The target was a DUF3465 domain-containing protein from Bdellovibrionota.

Target sequence: MKFTRLFSITVGLVLTASMGFAAEQVPTCIAAGQTLSINDEQVVSWKNTTANQFHSRAHIKGKLVTIYPDHSGHHHMEVLIGPNNQDTIEVIYNEAFGPMPTLNPGATIEACGDYITSKVKSGPYPASPDGAIVHWVHQSPNTGHESGYVVVDGVVCGQNAGSATPKPPKHGKQPTHLID

Starting minibinder: QRDWSEGRPLTPEEEALLEEVHREYPRDPKSYGIAAKLTPEEFRRMSLDEKSSVLMHDDELMERFLERVEERQ

Structure prediction before any mutation:
Amino acid sequence: MKFTRLFSITVGLVLTASMGFAAEQVPTCIAAGQTLSINDEQVVSWKNTTANQFHSRAHIKGKLVTIYPDHSGHHHMEVLIGPNNQDTIEVIYNEAFGPMPTLNPGATIEACGDYITSKVKSGPYPASPDGAIVHWVHQSPNTGHESGYVVVDGVVCGQNAGSATPKPPKHGKQPTHLID
Amino acid sequence: QRDWSEGRPLTPEEEALLEEVHREYPRDPKSYGIAAKLTPEEFRRMSLDEKSSVLMHDDELMERFLERVEERQ
Repeated sequence: MKFTRLFSITVGLVLTASMGFAAEQVPTCIAAGQTLSINDEQVVSWKNTTANQFHSRAHIKGKLVTIYPDHSGHHHMEVLIGPNNQDTIEVIYNEAFGPMPTLNPGATIEACGDYITSKVKSGPYPASPDGAIVHWVHQSPNTGHESGYVVVDGVVCGQNAGSATPKPPKHGKQPTHLID
Repeated sequence: QRDWSEGRPLTPEEEALLEEVHREYPRDPKSYGIAAKLTPEEFRRMSLDEKSSVLMHDDELMERFLERVEERQ
């Protein structure tokens, strides 16, 4: 008799837990029917050179520096996209198209949407504190307008099949009176 | 057709259609869009530039406007 010592190597089977984040596929940013690459330098140039209400597509990527108060169901973010402290833009996200993760200063923000130079009040819209905005950073419910998005630290937002507009009553296609 | 992701001034025909769309827009103080907070009279009195600004900033109004544009095609 006889002692064999068996060394049990504990196989810590590391089950790959919940990687709830297989790399999310970032949608393509489109302007004028073409892929729009990140154009931060162009956006900074527009911010410094264009008149109020200049409008173009933008694809920005930078750092979250300020979280402004929410306004009318939109999240407002100041994003630094250039080498100077004033190279900022206000990103405005409609929460009807889905939740955002918790926002923290220093987060990486990528956005595809509609750029507007916003230096002075225009109609009911005050000037942006950053002199410019990017909005329509969500999927487009219409074929006549390109989709956008926001990416927060790799989390793609704005892709819910929502509508910015309240749905009409569900009694079918009532003809609208075209004159009124 | 026009790509509404690109900024251009409204034509008189587009302005008239936008006024029609806004006039039919339900007023709702809890809406996400500012256009729902404007009366038809307030909107009609805006300059063309101001109406264009509202359309370009207000995704609720833009969505309804584009639906109407598509219906007329």

All structures and binding effects described here were predicted by computer, not measured in a laboratory.

The first variant changed binder Glu60 to Lys in the template, meaning the best design so far. Once this edit was in the sequence, predicted affinity was far lower. Glu60, in helix 4, had packed against target Ala164 and Thr165. Lys60 instead hydrogen-bonded to the backbone of target Ser72, and the binder shifted, suggesting that the longer, positive side chain fitted the original arrangement poorly.

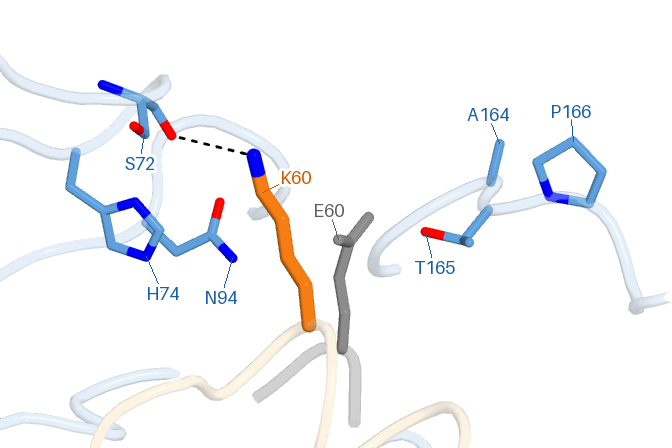
Glu60 to Lys near target Ser72, Ala164 and Thr165, with the old side chain gray, the new one orange and target residues blue. Only one of the repeated predictions is pictured each time, with dashes for its possible hydrogen bonds; the discussion ignores those that don't recur across predictions.

Per the model, binding after Ser5 to His moved sharply downward. This loop serine had packed against target Arg57 and Glu146 and hydrogen-bonded to target His145 and the Glu146 backbone. The variant could not be placed reliably, so the loss of those bonds was only a possible cause.

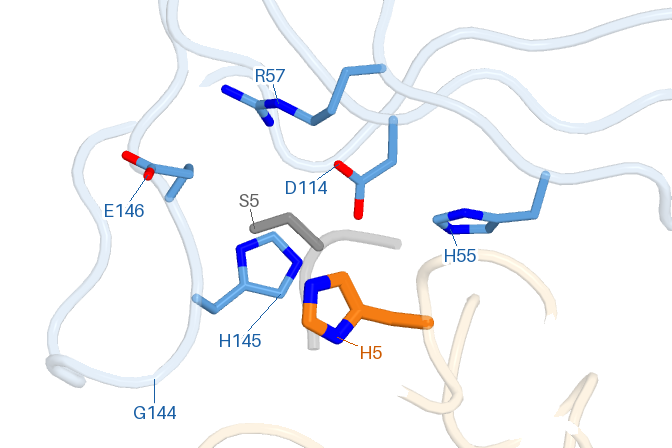
Ser5 to His, overlaid on the earlier pose, near target Arg57, His145 and Glu146.

With Arg64 to Phe in place, the modelled binder plausibly bound better, and this variant became the template. Both side chains packed against target Thr165 from helix 4, but an aromatic ring may have suited that contact better than a flexible, charged chain. Elsewhere, binder Tyr25 reached target Pro166, and binder Asp59 gained a hydrogen bond to target His74.

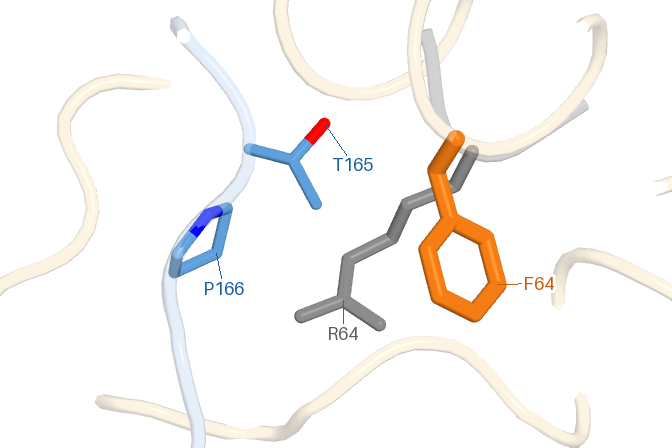
Arg64 to Phe beside target Thr165 and Pro166.

Tyr32 to Arg and Lys37 to Arg together left the predicted hold on the target about as it was. Arg32 packed against target Ser72 as the tyrosine had, and added a hydrogen bond through its own backbone. Lys37 had only grazed that serine, and Arg37 made no lasting contact. The loop apparently did not need its aromatic ring.

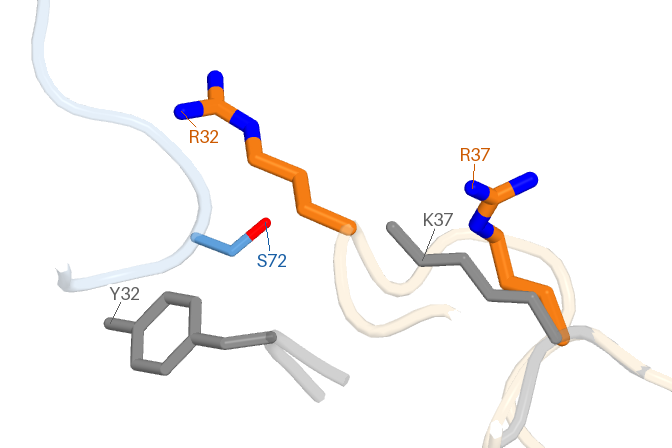
Tyr32 to Arg and Lys37 to Arg near target Ser72, with the old binder overlaid on the new pose.

Lys30 to Ser left predicted complex formation essentially unaffected. Neither residue at this loop position kept in contact with the target, so removing the charge probably cost little.

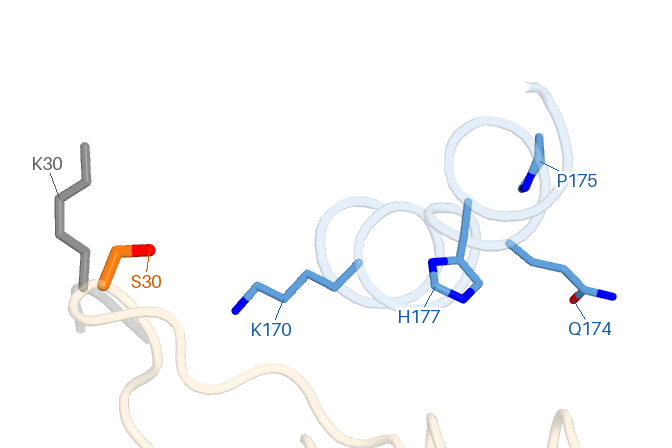
Lys30 to Ser with target Lys170, Gln174, Pro175 and His177.

Once Lys37 to Gln and His57 to Asp were in the sequence, computed affinity was far lower. No dependable complex emerged. Lys37 had been marginal, whereas His57, in helix 3, had packed against target Ile116 and Tyr125. A short, charged aspartate would cover that largely nonpolar surface poorly, making it the likelier cause, though the pair could not be separated.

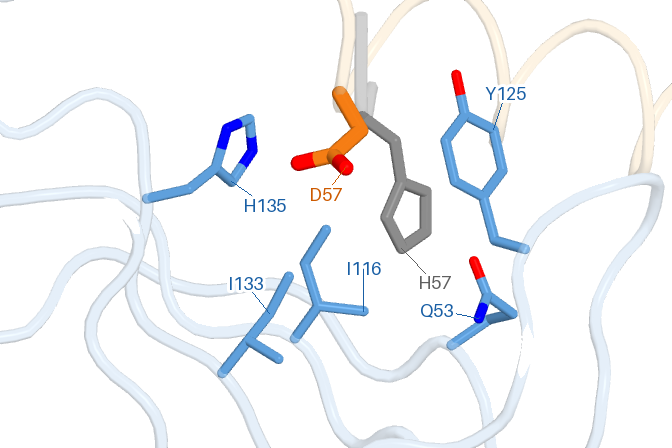
His57 to Asp, overlaid on the earlier pose, near target Ile116 and Tyr125.

Per the model, binding after Ser5 to Tyr and Phe64 to Ser moved neither up nor down appreciably. Tyr5 still met target Arg57, reached target Ala31, Ser56 and Asp114, and hydrogen-bonded to the backbone of target Ala32. However, binder Trp4 lost its backbone bond to target Gly144, and Ser64 only brushed target Thr165. Gains and losses may have cancelled. Bulk alone evidently did not explain the histidine result at position 5.

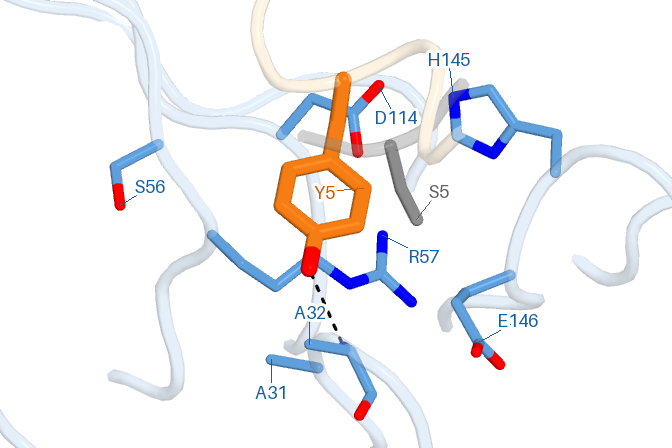
Ser5 to Tyr among target Ala31, Ala32, Ser56, Arg57 and Asp114.

With Ser5 to Ile and Lys30 to Arg in place, the binder was expected to bind worse. Ile5 packed against target His145 and made a backbone hydrogen bond to target His55, but lacked the serine's contacts with target Arg57 and Glu146. Arg30 reached target Pro168. The binder shifted and its Trp4 again left target Gly144, this time perhaps with too little new packing to compensate.

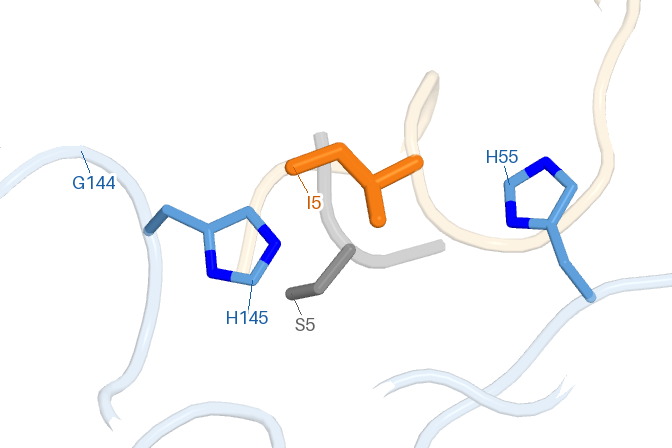
Ser5 to Ile near target His55, Gly144 and His145, with the old binder overlaid on the new pose.

Glu50 to Tyr and His57 to Asp left the predicted hold far looser, with no trustworthy placement of the binder. In helix 3, Glu50 had rested on target Gly123, and His57 on target Ile116 and Tyr125. The recurrence of Asp57 strengthened the suspicion against it, while the effect of Tyr50 remained unknown.

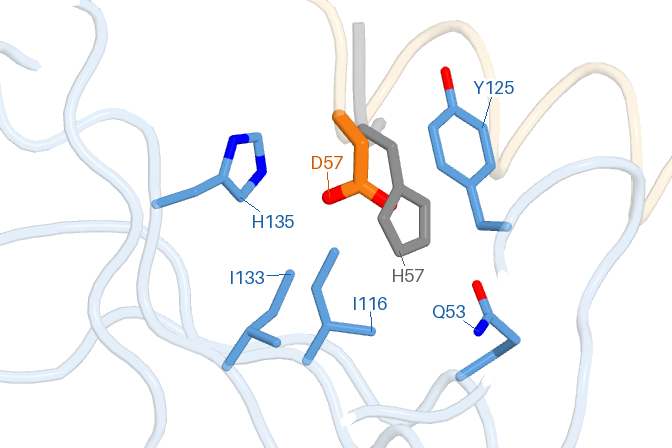
His57 to Asp, overlaid on the earlier pose, with target Gln53, Ile116, Tyr125 and Ile133.

Asp59 to Tyr likely disfavored complex formation in the model. From helix 4, Asp59 had hydrogen-bonded to target His74, Asn94 and His138. Tyr59 made none of those bonds, packing instead against target Phe97, Trp136, His138 and Pro141, and the binder shifted. Aromatic packing seemed a poor substitute for a compact carboxylate accepting hydrogen bonds.

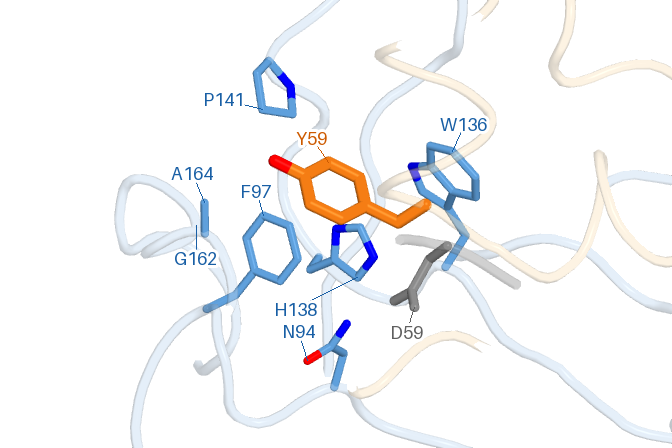
Asp59 to Tyr among target Asn94, Phe97, Trp136, His138 and Pro141.

Once Lys30 to Arg and Tyr32 to Thr were in the sequence, predicted affinity was higher, and both edits entered the template. Thr32 kept the packing against target Ser72 and added a hydrogen bond to its backbone, a role suited to a short hydroxyl side chain. Arg30 lightly touched target Pro166, Lys167 and Pro168, where the lysine had made no lasting contact. Binder Asp59 lost its bond to target His74 but gained packing on target Ala164. Neither edit could be credited alone.

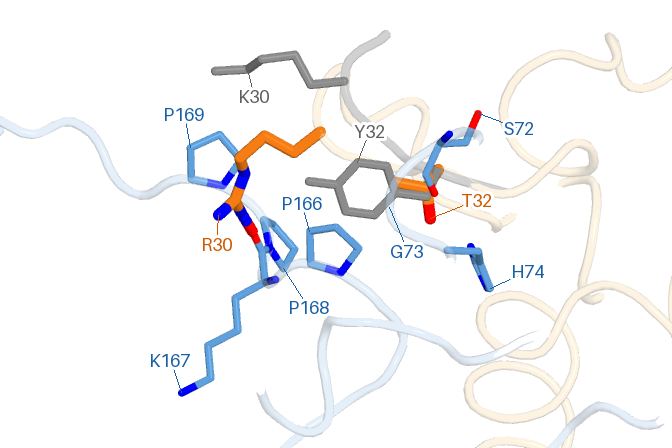
Tyr32 to Thr and Lys30 to Arg with target Ser72, Pro166, Lys167 and Pro168.

Per the model, binding after Asp59 to Lys moved steeply downward. Asp59 had bonded to target Asn94 and His138 and packed against target Trp136 and Ala164. The variant had no reliable pose, probably because a long, positive hydrogen-bond donor could not replace a short, negative acceptor.

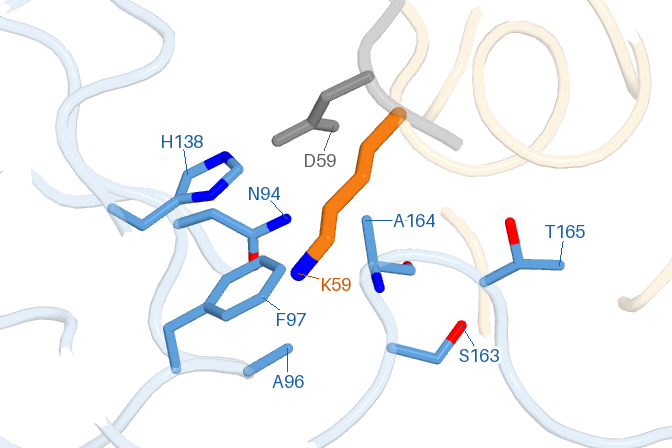
Asp59 to Lys, overlaid on the earlier pose, near target Asn94, His138 and Ala164.

With Thr32 to Lys in place, the modelled binder plausibly bound about the same. Lys32 still packed against target Ser72 but lost the bond to its backbone. That bond therefore seemed dispensable, and threonine was not uniquely suitable here. The template kept Thr32.

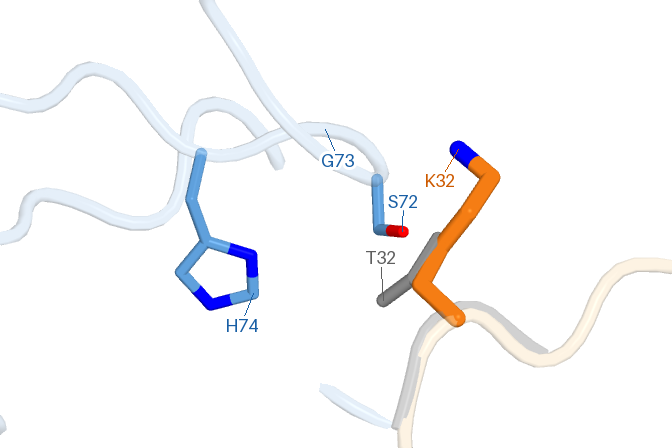
Thr32 to Lys beside target Ser72, Gly73 and His74.

Asp59 to Glu and Leu66 to Gln left the computed hold looser. Glu59 kept the bonds to target Asn94 and His138 and added one to target His74. Gln66, also in helix 4, retained the leucine's packing on target Asn142, reached target Gly144 and bonded to the backbone of target His145. Binder Ser5 lost contact with target Arg57, but the contacts overall did not explain the decline or identify the responsible edit.

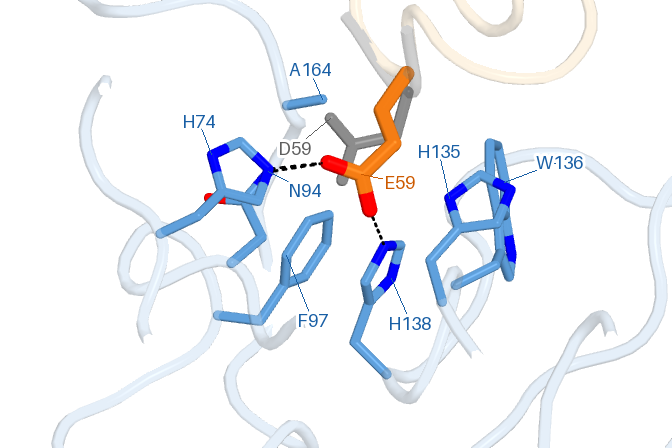
Asp59 to Glu among target His74, Asn94, Trp136 and His138.

Tyr25 to Phe left modelled complex formation largely unaffected. In this template, loop residue Tyr25 had no persistent target contact, and neither did Phe25, so the hydroxyl appeared unimportant.

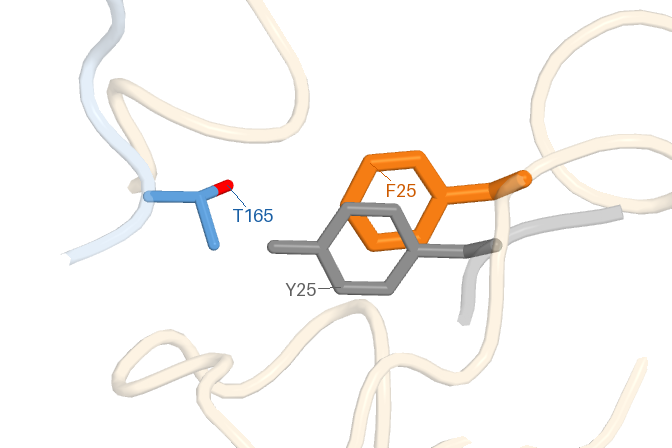
Tyr25 to Phe with target Thr165.

Once His57 to Asp and Glu63 to Arg were in the sequence, predicted affinity was far lower, and the binder could not be positioned with confidence. The edits removed the histidine that lay on target Ile116 and Tyr125, along with a helix 4 glutamate that packed against target Pro141 and Ser163 and bonded to the backbone of target Ala164. Every variant carrying Asp57 had fared this way, so the charge reversal could not be judged separately.

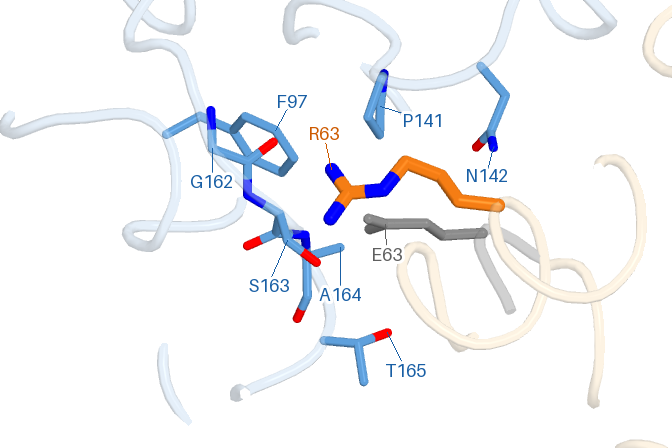
Glu63 to Arg, overlaid on the earlier pose, near target Pro141, Ser163 and Ala164.

The best design carried Lys30 to Arg, Tyr32 to Thr and Arg64 to Phe. It was predicted to bind far better than the start, with a confidently modelled interface.

Final sequence: QRDWSEGRPLTPEEEALLEEVHREYPRDPRSTGIAAKLTPEEFRRMSLDEKSSVLMHDDELMEFFLERVEERQ

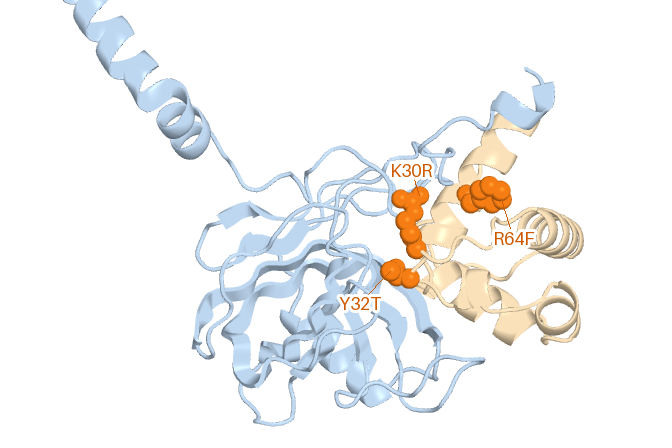
The final complex, with the target pale blue, the binder pale orange and side chains that differ from the start as orange spheres.

The predictions favored a short carboxylate at binder position 59, bonding to target Asn94 and His138, and a ring at position 57, where histidine covered target Ile116 and Tyr125. They also favored keeping Glu60 against target Ala164 and Thr165, and small, polar Ser5 beside target Arg57, His145 and Glu146, although Tyr5 was tolerated in one pairing. Nonpolar binder residues Ile34, Met46 and Val54 around target Pro124, and Met62 on target Trp136, also carried the interface but were never varied.

Position 32 accepted several side chains against target Ser72. Phe64 was preferred to arginine, and Arg30 was favored alongside Thr32, though neither Phe64 nor Arg30 made firm target contact in the final model. The predictions argued against His5, Lys59, Tyr59 and Lys60, and against Asp57, although that edit was only ever tested with a partner.